Q: What chemical problem does this site pose for a binder?

A: The target, a luciferase domain-containing protein, presents helices, strands and loops on which greasy side chains lie among charged ones. A partner has to cover the former while accommodating the latter. All structures and binding effects described here are predictions, not measurements.

Q: These are the sequences. The target: MTGAEREAFALRVMKEVRRWPGVQMRTHVNPLAEDPDDGIEFRLYGRQIGHVHHDCSVHVSLTRALKQTVIEQGLALPLVQAGSPAWVAFLPEIPEDAQRVIWLLRLNYVRLRRQRLSPDAAAASELLREHEGALGELTPSIATVLQRTQARAPRPLPPMT

The starting design, a 63-residue minibinder: SRAIRRLIRLLENGDDLDDALREVAREAGGDNEDVVIIRALASDYKNGYTTRDQFIDALKEVL

The predicted pose of the binder on its target:
């Protein structure tokens, strides 16, 4: 991508993801780099959803099960860095690839929101349904993994402060 | 939007990019959302892959 294309890509991703309830943007820091500013990081409940580098390469922190399914369907690449068993990568080639990146970030956002279901599920369920609708029709494999995640949370997680 | 508007004013007044970025980041704090956006958009401009006008226009788009 050109500089103008990277700019258009970054604007599309930031403008959409920053408006998701509970999402915070931070500078992504690589402490091993000469300039530690290494892009934009999106966080929810003190956990990283994913980050976008200055070259527009994207890393998303999924689960091992979601990673396997997403990679098998050609929707992302494995991240080969050590200590990244649940991370996927995406290398955008055109600004319109922001739609795939937003989709990957939203998949992870929905997963994290499902883990935070509380006894007052009505408001949380409505927000979750909106974002699930925005994911579109999931393949059976991805849908099954997301459903197992929610079904496996017999104890509610503590609220984040 | 305060930090972004201030940066736009400094750049339109002809200030040096690196000085303007440091001043705005210092005033707003590094975790400020405007500063995060500014850093993200400034990278290609610093490296000569976008123009000053393209950078300013991108900043205006996120206001």

How do they meet?

A: Mostly through the binder's third helix, which lies against the target's Met14, Met25, Ile40 and His54, with help from the fourth. Binder residues Glu33, Asp44 and Glu61 form salt bridges to the target's Arg18, Arg6 and Lys15, respectively. Replacements always refer to the binder, and the starting design is the current lead.

Q: Should I expect Leu41His+Glu61Tyr to leave binding intact, or change it?

A: Change it, much for the worse, by prediction. In the third helix, Leu41 rests on the target's Leu11 and Met14; in the fourth, Glu61 pairs with its Lys15. Histidine is more polar and tyrosine uncharged, but no reliable docking emerges to show which matters.

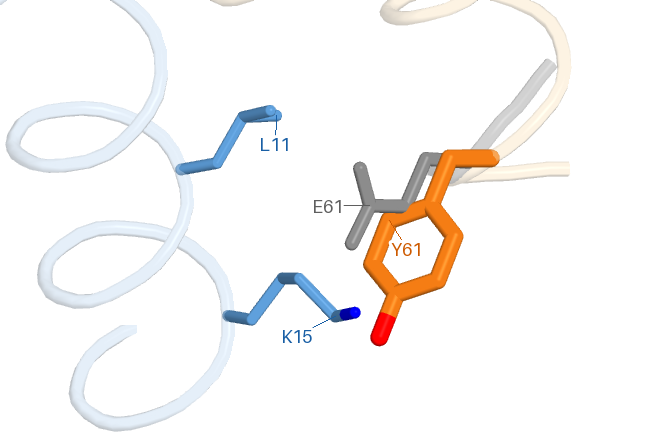
Glu61Tyr, overlaid on the earlier pose near target Leu11 and Lys15, with the old side chain gray, the new one orange and target residues blue. The close-ups each come from a single predicted structure, whose polar contacts are dashed; the text counts only contacts that most of the models share.

Q: Where does Glu33Pro+Glu61Lys stand relative to the current lead?

A: Far behind in predicted binding. Proline may distort the third helix and cannot pair with the target's Arg18, while lysine could repel its Lys15. These remain guesses, since this mutant's placement is also uncertain.

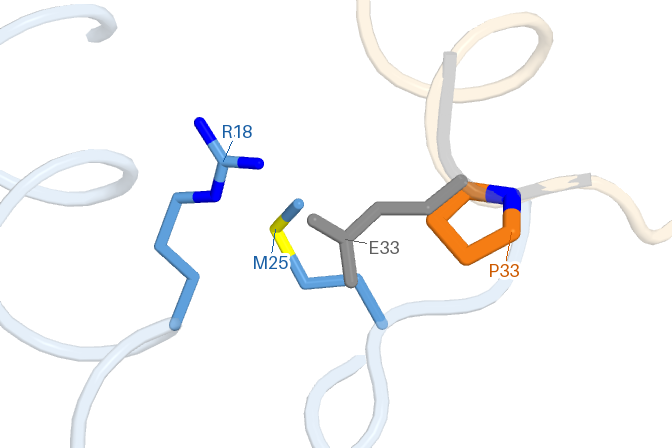
Glu33Pro, overlaid on the earlier pose near target Arg18 and Met25.

Q: What is your estimate: does Asp44Met+Asn47Lys strengthen, weaken or preserve binding?

A: Strengthens it greatly, by this estimate. Both positions lie in the third helix. Met44 trades the salt bridge for packing against the target's Arg6, Glu7 and His54, and Lys47 reaches that histidine where asparagine made no lasting contact. Long, flexible side chains seem to suit this patch, since even charged residues offer nonpolar stems to lean on. Both replacements enter the current lead.

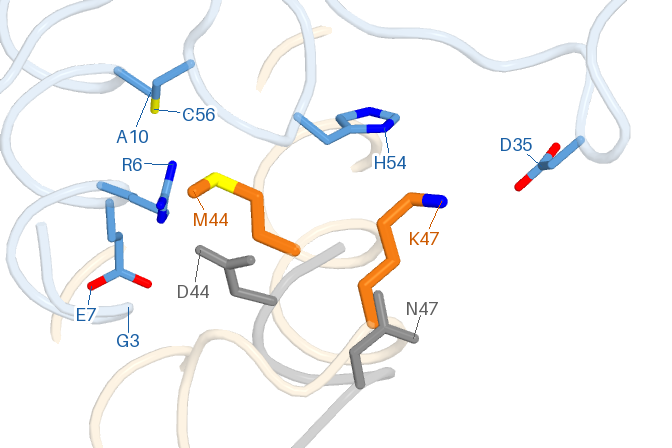
Asp44Met+Asn47Lys, with target Arg6, Glu7 and His54 among the residues drawn.

Q: How does Ile37Ala+Ala58Leu look for binding?

A: Poor; predicted binding deteriorates sharply. Ile37, in the third helix, covers the target's Met14, Arg18 and Met25, which alanine hardly reaches. Leu58, in the fourth, adds target Leu11 to its contact with Glu7. The lost cover is a plausible cause, though leucine's bulk could contribute.

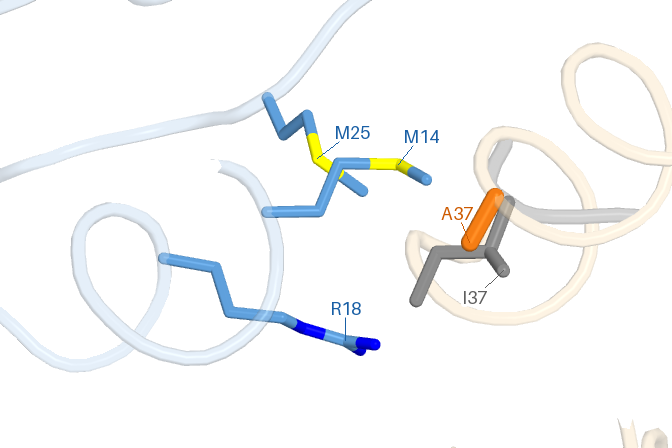
Ile37Ala beside target Met14, Arg18 and Met25.

Q: Does Ala40Phe+Val62Phe reduce the binder's hold?

A: No, the modelled hold becomes firmer. Ala40, in the third helix, touches the target's Ile40; phenylalanine also reaches its Ala10, Met14, Gly39, Val52, His53 and His54. At the end of the fourth helix, Phe62 extends valine's contact with target Lys15 to Leu11, Met14 and Arg18. The rings probably fill vacant nonpolar space, and the gain comes despite Glu33 losing its salt bridge. Both join the current lead.

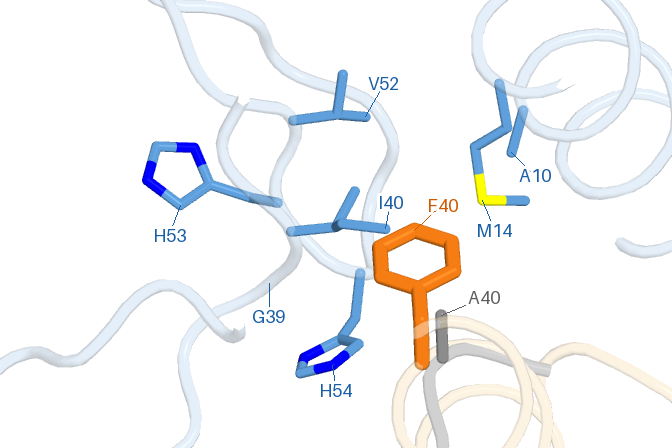
Ala40Phe among target Ala10, Met14, Gly39, Ile40, Val52, His53 and His54.

Q: Is it true, as my colleague thinks, that Arg6Glu+Leu41Phe binds more poorly?

A: No, predicted binding is comparable. The binder's position 6, in the first helix, makes no persistent contact either way. Leu41 now only grazes the target, whereas phenylalanine lies against its Glu7, Ala10, Leu11 and Met14. The extra contact brings no evident benefit, and neither replacement is kept.

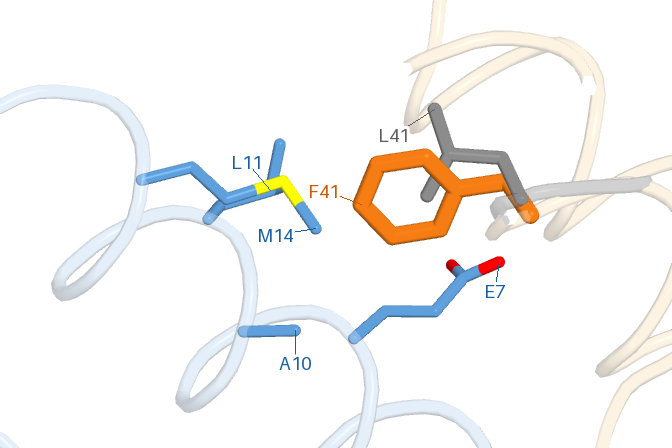
Leu41Phe beside target Glu7, Ala10, Leu11 and Met14.

Q: Should I expect Glu33Gly+Phe40Trp to change binding?

A: Yes, the prediction is much worse. Glycine gives up Glu33's packing and hydrogen bond to the backbone of target Met25, and may loosen the helix. Tryptophan touches the same residues as phenylalanine, so any crowding it causes is not apparent from the contacts.

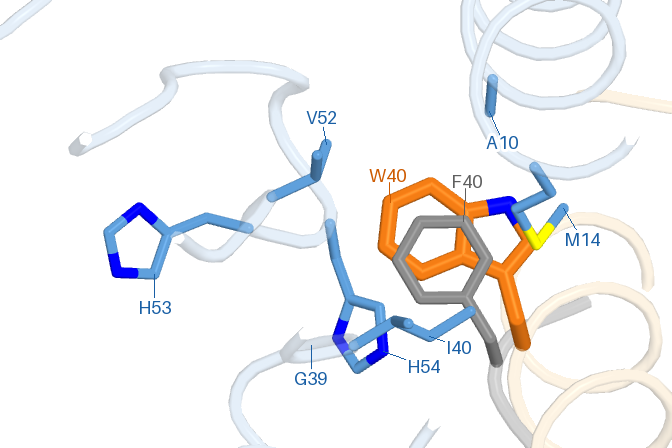
Phe40Trp among target Ala10, Met14, Gly39, Ile40, Val52, His53 and His54.

Q: Where does Phe40Met+Met44Ile stand against the current lead?

A: Far behind in computed binding. Met40 retains the target's Met14, Ile40 and His54 but loses the ring's other partners, while Ile44 no longer reaches that histidine. Both replacements are hydrophobic, which suggests that shape matters as well as greasiness.

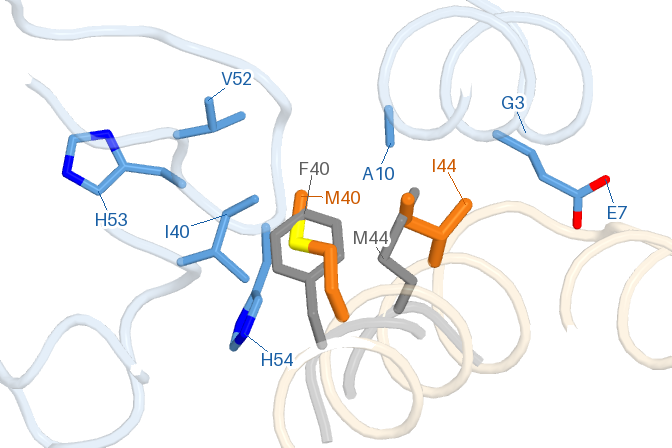
Phe40Met+Met44Ile, with target Glu7, Ala10, Ile40, Val52 and His54 among the residues drawn.

Q: Does Met44Ile+Phe55Leu strengthen, weaken or preserve binding?

A: Weakens it, by this estimate. Ile44 loses the target's Arg6 and Glu7 and only brushes its His54, perhaps because a branched side chain lacks methionine's reach. Position 55, in the fourth helix, scarcely meets the target either way, though leucine could alter the binder's own packing.

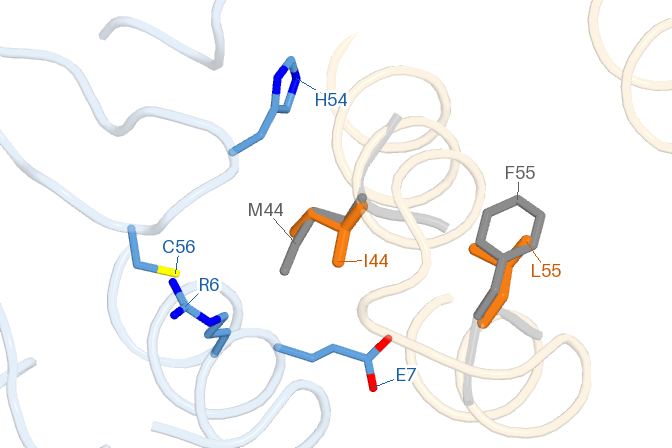
Met44Ile near target Arg6, Glu7, His54 and Cys56.

Q: How does Gln54Asn+Phe62Tyr look?

A: Poor; modelled binding declines. The binder's position 54, in the fourth helix, stays at the fringe. Tyr62 gains a hydrogen bond to the target's Arg18 but leaves its Met14, and Glu61 loses its salt bridge. The hydroxyl may draw the ring away from nonpolar surface.

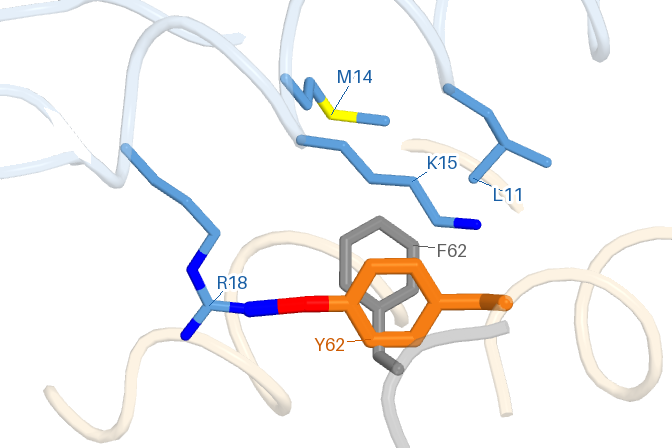
Phe62Tyr beside target Leu11, Met14, Lys15 and Arg18.

Q: Does Tyr49Glu+Phe62Arg reduce the hold?

A: Yes, the predicted hold is greatly reduced. Tyr49, in a binder loop, lies against the target's Arg6, His54 and Asp55; glutamate offers only a salt bridge to that arginine. Arg62 gives up the ring's packing and brings positive charge near target Arg18. Lost aromatic cover and repulsion could both contribute.

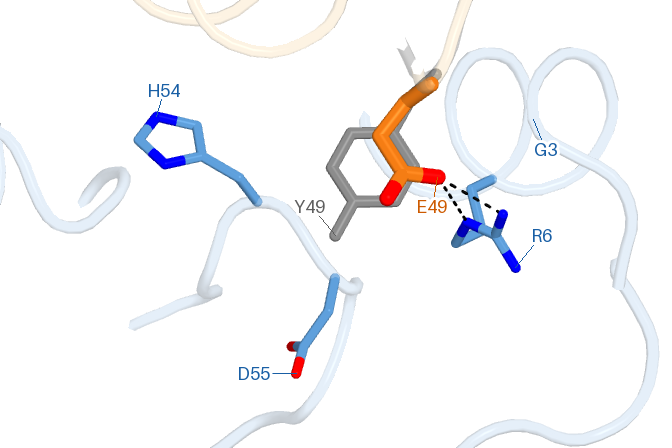
Tyr49Glu near target Gly3, Arg6, His54 and Asp55.

Q: Is my colleague right that Glu33Tyr+Gln54Phe binds more poorly?

A: Yes, according to the prediction. Tyr33 lies on the target's Gln24 and Met25 but loses the hydrogen bond to the latter's backbone. Phe54 settles against its Gly3, Ala4 and Glu7. Rings at these edges may not repay the lost bond and slightly reduced packing by the binder's Phe40 and Met44.

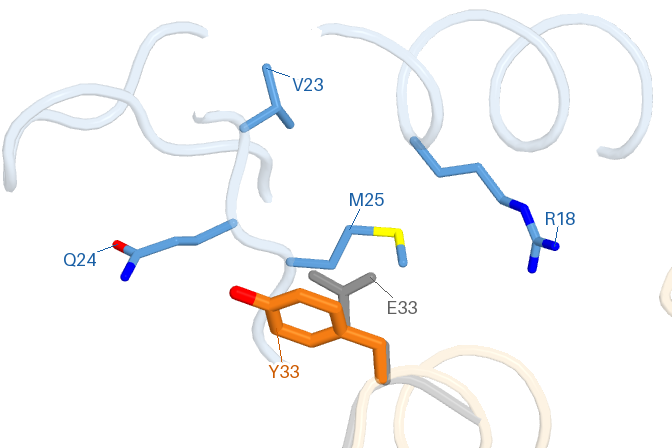
Glu33Tyr near target Arg18, Val23, Gln24 and Met25.

Q: Should I expect Gln54Asn+Glu61Ser to leave binding intact?

A: Yes, roughly intact, by prediction. Asn54 now hydrogen-bonds to the backbone of target Ala4, and Ser61 exchanges the salt bridge for hydrogen bonds to target Lys15. These may offset Phe62 slipping off the target's Met14 and Arg18. Asparagine's tolerance here hints that tyrosine was the liability in Gln54Asn+Phe62Tyr. The current lead stays.

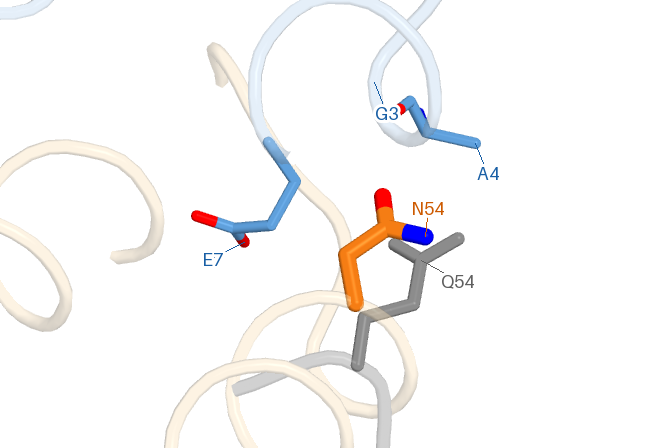
Gln54Asn beside target Gly3, Ala4 and Glu7.

Q: Where does Lys47Asp+Glu61Phe stand?

A: Behind the current lead in predicted binding. The short aspartate hardly reaches the target's His54, and the binder's Met44 and Tyr49 lose that residue too. Phe61 lies against target Leu11 and Lys15 but cannot pair with the lysine's charge. Either loss could be responsible.

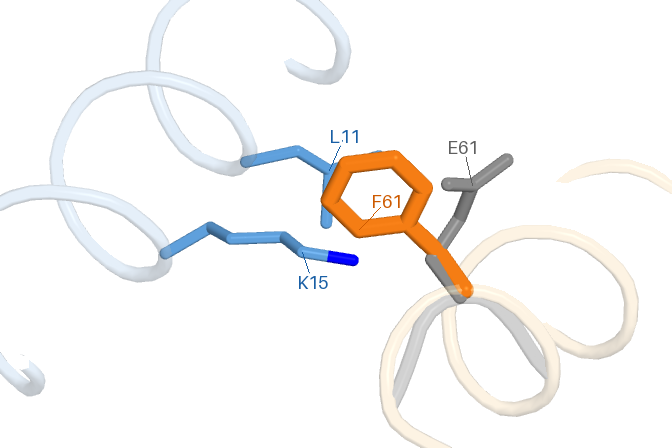
Glu61Phe beside target Leu11 and Lys15.

Q: What is your estimate for Tyr49Leu+Phe62Asp?

A: Binding weakens, by this estimate. Leu49 keeps the target's His54 but loses its Arg6 and Asp55. Asp62 takes over the salt bridge to target Lys15 from Glu61, leaving behind the ring's contacts with Leu11, Met14 and Arg18. The binder thus appears to surrender packing for a charge pair it already had.

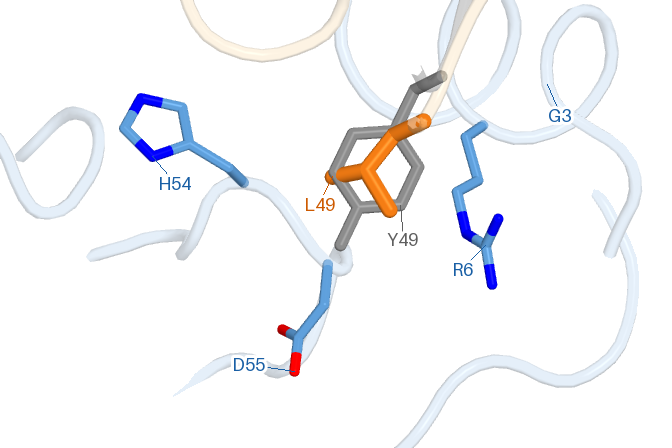
Tyr49Leu near target Gly3, Arg6, His54 and Asp55.

Q: How does Phe40Glu+Leu41Gln look?

A: Very poor; computed binding falls steeply. Glu40 hydrogen-bonds to the target's His54 and still touches its Met14 and Ile40, but loses the ring's other contacts. Gln41, like leucine, makes little contact. Putting a charge in a largely nonpolar hollow probably costs more in lost hydration than the bond returns.

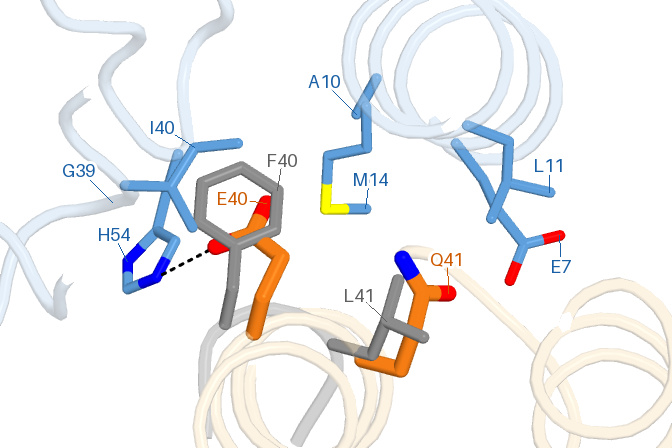
Phe40Glu+Leu41Gln, with target Leu11, Met14, Ile40 and His54 among the residues drawn.

Q: Does Phe40Tyr+Phe62Leu reduce the hold?

A: Yes, the modelled hold is reduced. Tyr40 keeps all the ring's partners and adds a hydrogen bond to the backbone of target His53. Leu62 retains the target's Leu11 and Lys15 but misses its Met14 and Arg18. The smaller side chain is a likely cause, although burying a hydroxyl could also cost something.

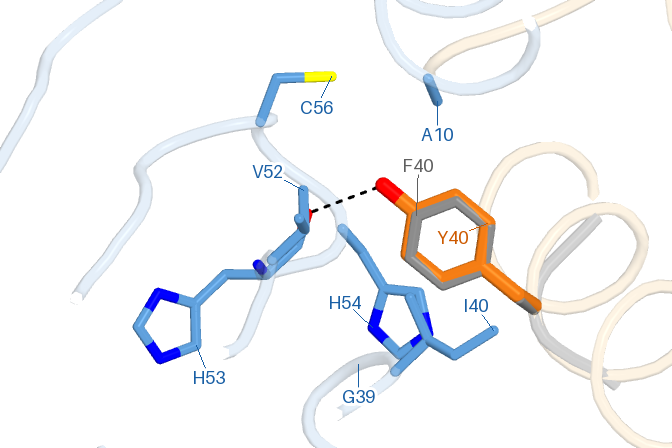
Phe40Tyr, with target Ala10, Ile40, Val52 and His53 among the residues drawn.

Q: Which design is best overall?

A: The one carrying Ala40Phe+Asp44Met+Asn47Lys+Val62Phe. It has a confidently modelled interface and is predicted to bind far better than the start. Its sequence: SRAIRRLIRLLENGDDLDDALREVAREAGGDNEDVVIIRFLASMYKKGYTTRDQFIDALKEFL

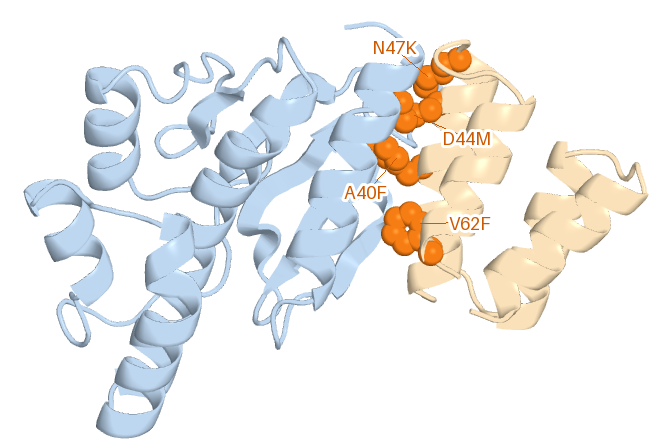
The final complex, with the target pale blue, the binder pale orange and side chains that differ from the start as orange spheres.

Q: What does this target want from a binder?

A: Replacements came in pairs, so individual roles are inferred. The predictions favor phenylalanine at binder position 40, in the hollow lined by the target's Ala10, Met14, Ile40 and Val52, and again at 62, across its Leu11, Met14, Lys15 and Arg18. Around the target's His54, they favor long side chains at 44 and 47, methionine and lysine, with an aromatic Tyr49.

Near the target's Met25, they favor keeping the binder's hydrophobic Val36 and Ile37 and its hydrogen-bonding Glu33. Position 61 appears to suit a polar partner for target Lys15, either glutamate or serine, while 41 tolerates leucine or phenylalanine.

They disfavor charge or reduced bulk at 40 and 62, branching at 44, shrinking 37, and proline or glycine at 33. New salt bridges and hydrogen bonds do not appear to compensate for losing a well-fitted ring.